The starting design is a 75-residue minibinder against the ethyl tert-butyl ether degradation protein EthD from Hirsutella.

Target sequence: MPAIVMITYARSPDLQFNHSHYYSTHMPLCNQKWAKYGFQSWDVVEMTEDSPYALMCVMRWTSMEAYQKAMQEEGAEIMADIKNFTNVRPVALKGTVKEQWSAGK

Starting binder: MTEKQKEKLKELFEKLVLEAKEEGTDFSFPDLFDMMTSEDNEELEEFERELGIQLLPDNLDAIIDIFFEVKKELS

In silico complex, binder last:
Amino acid sequence: MPAIVMITYARSPDLQFNHSHYYSTHMPLCNQKWAKYGFQSWDVVEMTEDSPYALMCVMRWTSMEAYQKAMQEEGAEIMADIKNFTNVRPVALKGTVKEQWSAGK
Amino acid sequence: MTEKQKEKLKELFEKLVLEAKEEGTDFSFPDLFDMMTSEDNEELEEFERELGIQLLPDNLDAIIDIFFEVKKELS
């Protein structure tokens, strides 16, 4: 079953977030390292002002097992890059897709 | 990180790895990432407060090195 992994960055007065590094280096590193492990897509979402999160990355994977394998094999290098774009600890939320619908059929 | 902080972190990782082995499981790098990115992890927050550090994001190189050292020693 497909999996979704959401990486969130909390809103705070002290938040530092380097969007240029994130889009030009961090996310391409994820693409490069994780493509062979069933990493399917991502969206970076600027959250609305009423949200406790400033930004969220929504990642889609072929399965939870695929995500876990990718983290096992390549996650350390990707995790080590976090300090290069933010000063906050990310919070990861994840689950398995049970139902889905898309308009466009 | 100071040498004292590194020793305390190593002790934490040793505990987690050994507890998993006792239960017939493995405490892996994905498990470490899950622990460090969990919402409202009071145990981790208390550990960070006692040591006076924020583990993510600034101390990641040391964290990774210590974790894999422990995995190797206890494998």

The binder's second helix lays Phe29, Pro30 and Phe33 against a helical stretch of the target around Met71 and Met79. Binder Thr37 makes a backbone hydrogen bond with target strand residue Ala92, and binder Asp34 pairs with target Lys94. From the binder's fourth helix, Pro57, Leu60 and Ile64 cover the target from Ala76 into the loop at Val88. All structures and binding changes here come from computation, not experiment.

## Round 1: M36Q

M36Q is predicted to bind much more weakly. The backbone hydrogen bond from binder position 36 to target Arg89 survives, so the cost probably lies in the side chain. A polar amide may be a poor substitute for methionine so near the target's hydrophobic Met79.

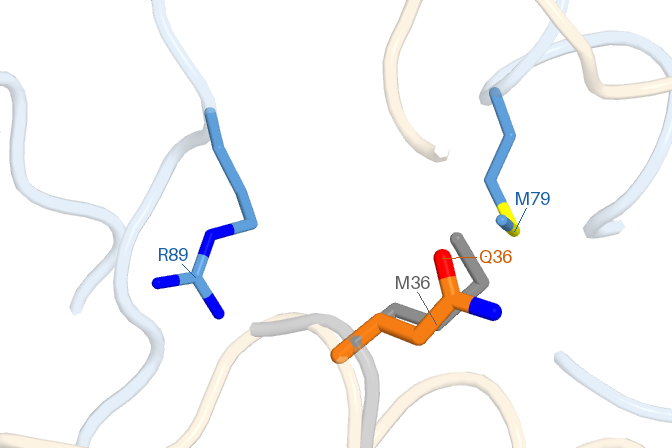
M36Q near target Met79 and Arg89, with the old side chain gray, the new one orange and target residues blue. In every panel, a dashed line is a polar contact in that particular model; only those that persist from model to model count as bonds in the text.

## Round 2: P30Y+T37R

P30Y+T37R is computed to be highly unfavorable, and the binder docks differently. Tyr30 leaves target Gln72 and reaches Ile7, Met79, Pro90 and Ala92 while keeping Met71. Arg37 lies against target Arg89, without threonine's backbone bond to Ala92. Either change could be behind the shift.

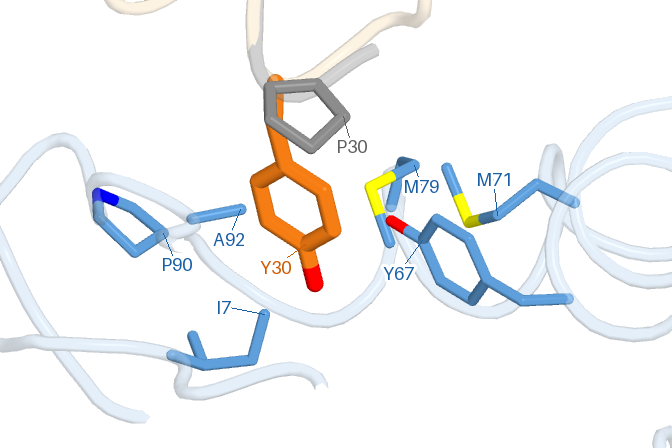
P30Y, with the old binder overlaid on the new pose, among target Ile7, Tyr67, Met71, Met79, Pro90 and Ala92.

## Round 3: T37L

T37L is expected to be a weaker binder. Leucine keeps the backbone bond to target Ala92 but trades Val91 for Met79. Binder Phe29 and Pro30 both lose target Met71, suggesting that the larger side chain nudges the second helix out of place.

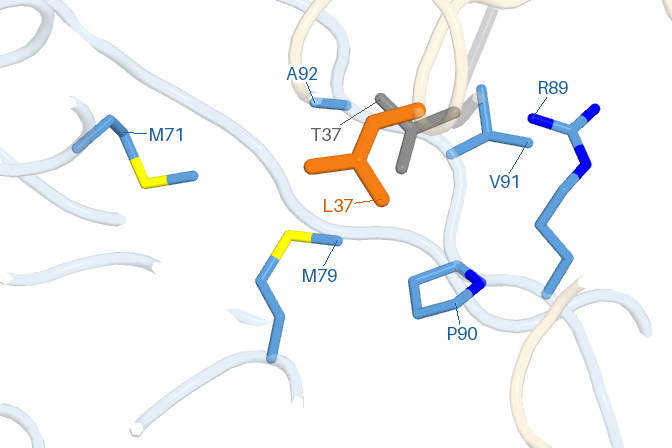
T37L with target Met71, Met79 and Arg89 through Ala92.

## Round 4: S38K+I64D

S38K+I64D leaves predicted binding about the same. Lys38 keeps serine's hydrogen bond to target Arg89, which uses the binder's backbone. Asp64 only grazes target Ala76, where isoleucine rested, and binder Glu45 gains a salt bridge to Arg89. These effects may be minor or may cancel, and the starting design remains the current lead.

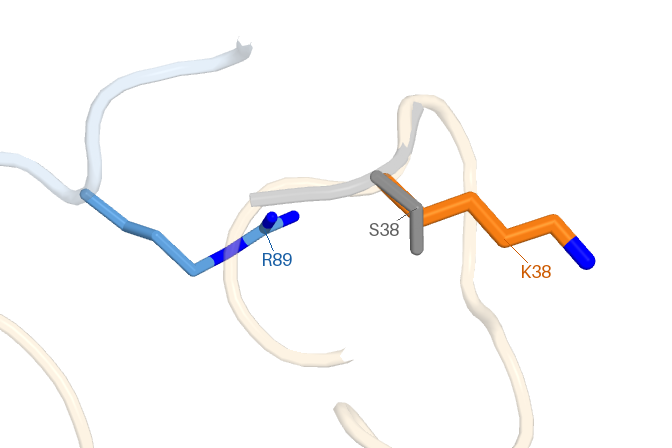
S38K beside target Arg89.

## Round 5: L56A

L56A is predicted to bind more tightly and becomes the current lead. Binder Leu56 leaned on target Arg89, whereas alanine makes no lasting contact. Binder Phe33 now reaches Ala92, Met36 reaches Met79 and Pro57 reaches Thr86, although Gln54 loses its bond to Asn87 and Ile64 leaves Ala76. Trimming this loop residue may let its neighbors settle closer.

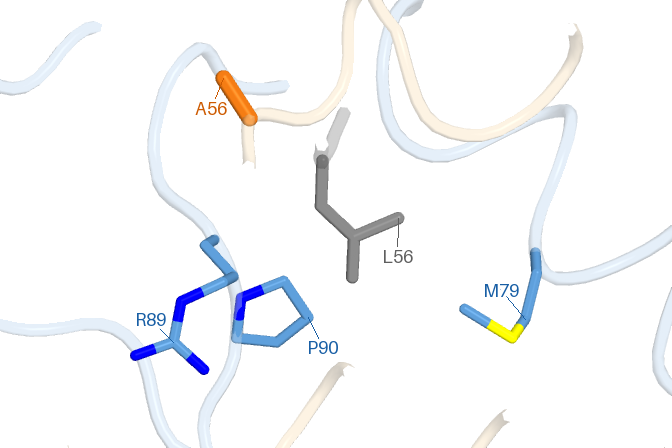
L56A near target Met79, Arg89 and Pro90.

## Round 6: F29W

F29W is computed to be strongly unfavorable. Tryptophan keeps phenylalanine's contacts with target Met71, Gly75, Ala76 and Met79, and adds a hydrogen bond to the Met71 backbone. However, binder Met36 and Pro57 lose their newly gained contacts. The bigger ring may prop the interface open.

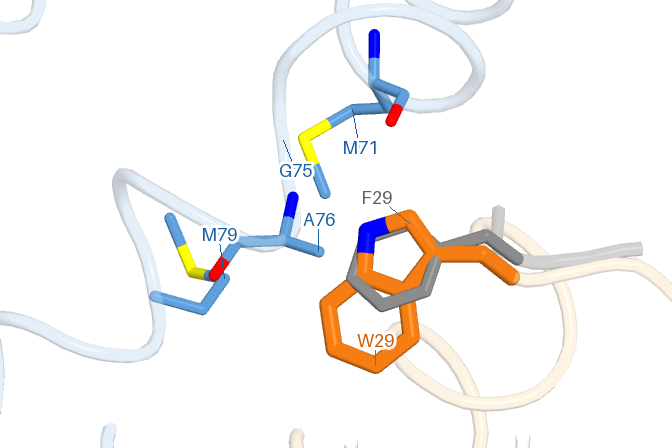
F29W against target Met71, Gly75, Ala76 and Met79.

## Round 7: F68M

With F68M, the design is predicted to bind more weakly. Binder Phe68, on the fourth helix, covers target Ala76, which methionine hardly reaches. A broad, rigid ring probably suits this small methyl group better than a flexible chain does.

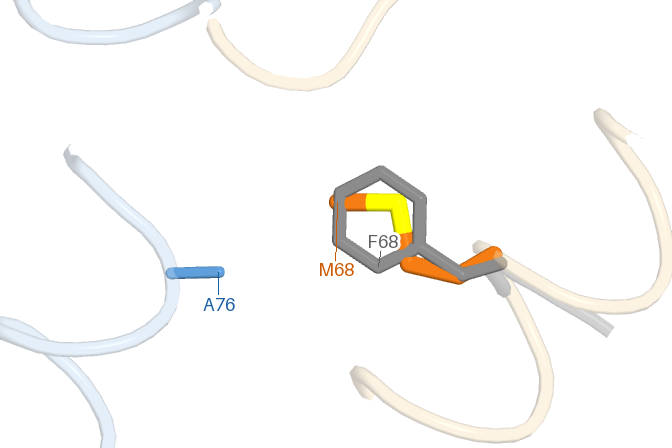
F68M beside target Ala76.

## Round 8: P57S

P57S is expected to be a weaker binder. Binder proline nestles among target Ile82, Lys83, Thr86, Asn87 and Val88. Serine gives up Val88 and hydrogen bonds to the Thr86 backbone, while binder Ser28 gains a bond to Gln72. These polar gains apparently cannot replace the fit of proline's nonpolar ring.

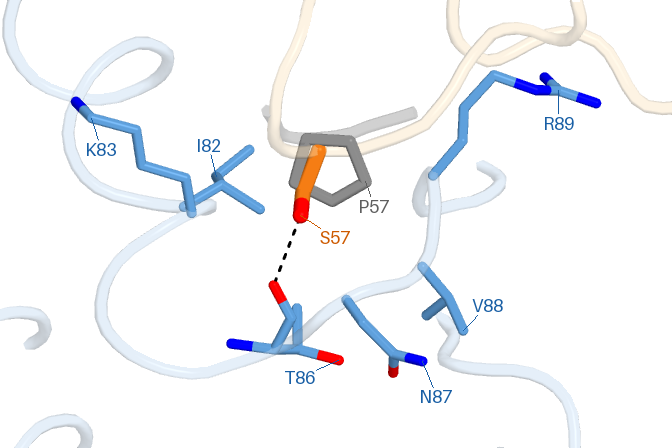
P57S with target Ile82, Lys83 and Thr86 through Arg89.

## Round 9: I64Y

I64Y is predicted to bind far more weakly. Binder Ile64 touches target Met79 in the current lead, and tyrosine adds Ala80. Yet binder Met36 loses Met79 and Pro57 loses Thr86, just as with F29W. A rigid aromatic ring here may displace contacts that matter more.

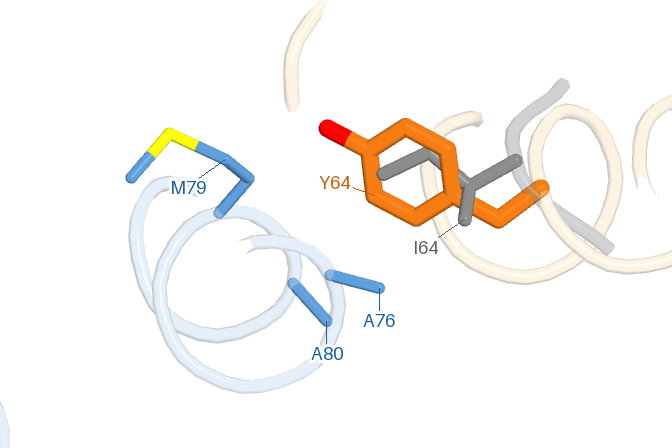
I64Y near target Ala76, Met79 and Ala80.

## Round 10: L44F+F68V

L44F+F68V is computed to be very unfavorable. Phe44, on the binder's third helix, lacks even leucine's faint contact with target Arg89, and Val68 falls short of Ala76. Binder Met36 also loses Met79. The result agrees with a need for the ring at 68, but the two changes cannot be separated.

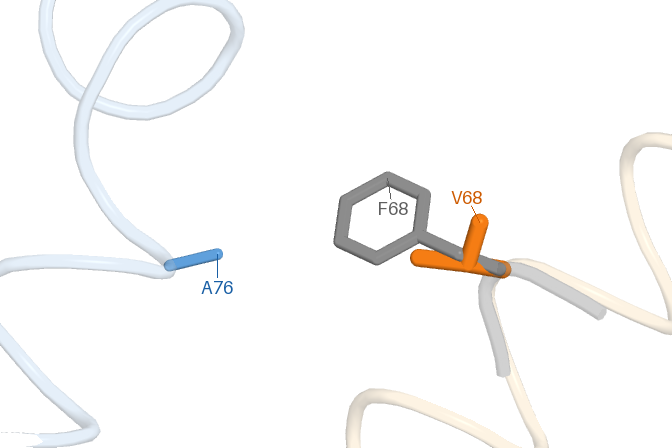
F68V near target Ala76.

## Round 11: P57Y

P57Y is expected to be a much weaker binder. Tyrosine keeps target Ile82 and Val88 but leaves Lys83, Thr86 and Asn87 for Arg89 and Pro90. Binder Phe33 also loses Ala92. Taken with serine, this suggests that the niche favors proline's compact shape.

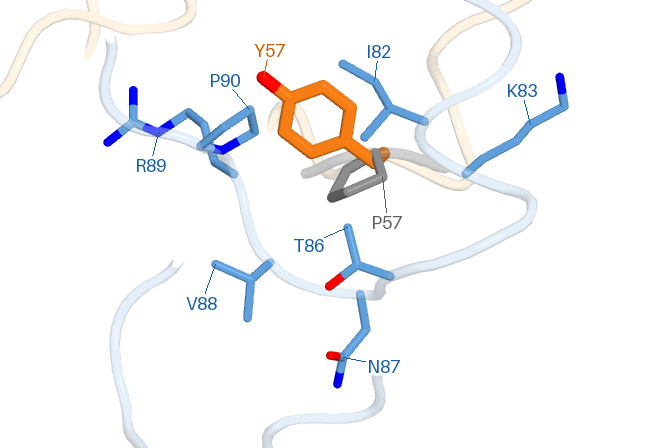
P57Y with target Ile82, Lys83 and Thr86 through Pro90.

## Round 12: I64R

I64R is computed to be roughly neutral, so the lead stays. Arginine keeps target Met79 and adds Ala76, while binder Phe33 and Thr37 lose packing against the target strand. Since Asp64 was also tolerated in a pair, this position seems to accept charge more readily than a bulky ring.

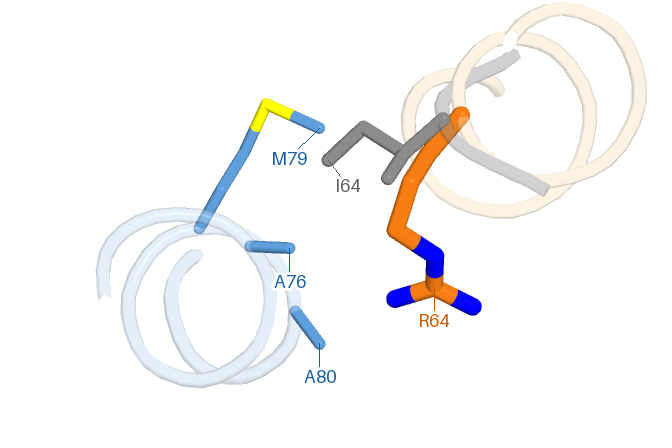
I64R near target Ala76, Met79 and Ala80.

## Round 13: F33N

F33N is predicted to bind more tightly and joins L56A in the current lead. Asparagine keeps target Met71 and Met79 but drops Ala92, while binder Met36 loses Met79 and Thr37 loses Val91. These losses do not explain the gain. Possibly phenylalanine was crowding the site.

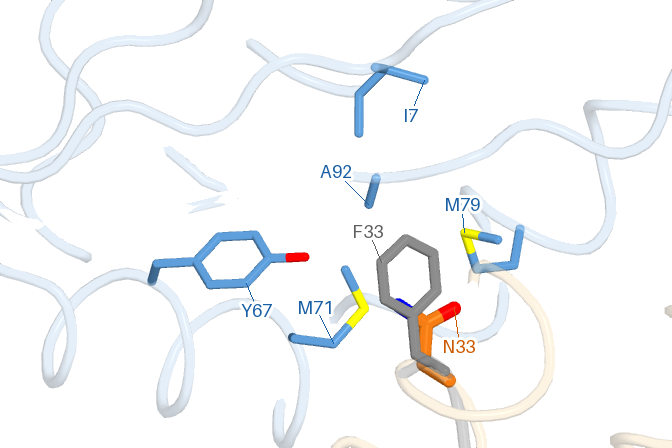
F33N among target Ile7, Tyr67, Met71, Met79 and Ala92.

## Round 14: N33S

N33S makes little difference to predicted binding, and Asn33 stays. Serine only skims target Met71 and Met79, while binder Met36 regains Met79. Because both small residues do similarly well, shedding the ring probably matters more than any particular asparagine contact.

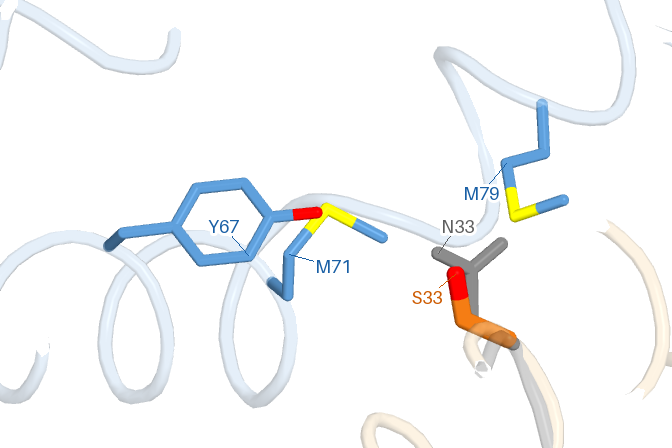
N33S near target Tyr67, Met71 and Met79.

## Round 15: F68M

On the lead that now carries Asn33, F68M is computed to be strongly unfavorable. Methionine again all but loses target Ala76, and a salt bridge from binder Asp40 to target Arg89 disappears too. The preference for phenylalanine thus holds in both backgrounds.

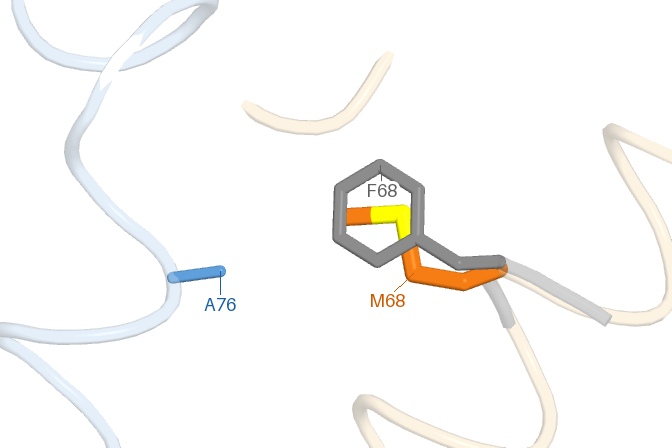
F68M near target Ala76.

## Round 16: M36W+N41D

M36W+N41D is expected to be a stronger binder and becomes the current lead. Trp36 keeps the backbone bond to target Arg89 and adds side-chain contact with Met79, Arg89 and Pro90. Binder Leu44 gains Arg89 and Leu60 gains Met79 and Ile82, though Asn33 leaves Met79 and the Asp40 salt bridge is lost. Loop position 41 has no lasting target contact before or after. Tryptophan's broad surface is the likelier cause, but neither change was tried alone.

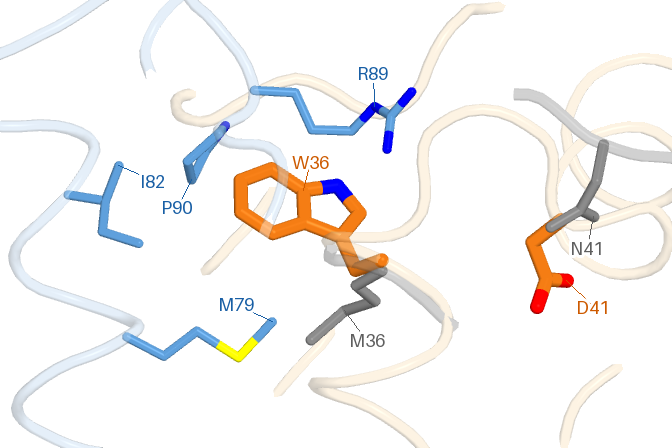
M36W+N41D with target Met79, Ile82, Arg89 and Pro90.

## What the target wants

The best design overall is F33N+M36W+N41D+L56A. It has a confidently modelled interface and is predicted to bind much more tightly than the start.

Final binder: MTEKQKEKLKELFEKLVLEAKEEGTDFSFPDLNDMWTSEDDEELEEFERELGIQLAPDNLDAIIDIFFEVKKELS

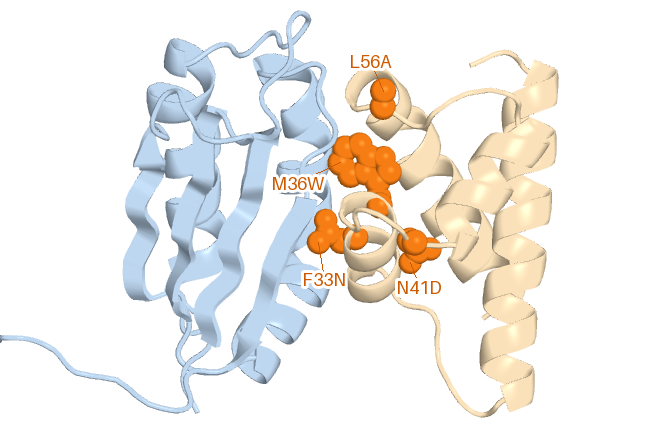
The final complex, with the target pale blue, the binder pale orange and side chains that differ from the start as orange spheres.

The predictions favor nonpolar cover for the target's helical face, using binder Phe29 across Met71 to Met79, Phe68 over Ala76 and Pro57 between Ile82 and the following loop. Binder position 36 appears to need a large hydrophobic side chain spanning Met79 and Pro90. Thr37 suits the strand edge, where it keeps a backbone bond to Ala92. Salt bridges from binder Asp34 to Lys94 and Asp61 to Lys83 flank the site, though their value is untested.

Small side chains are favored at binder positions 33 and 56, and position 64 tolerates charge. The changes to avoid are glutamine at 36, replacing Pro57 or Phe68, and extra bulk such as Trp29, Leu37 or Tyr64. A new local contact is not enough for a predicted gain, especially when contacts elsewhere give way.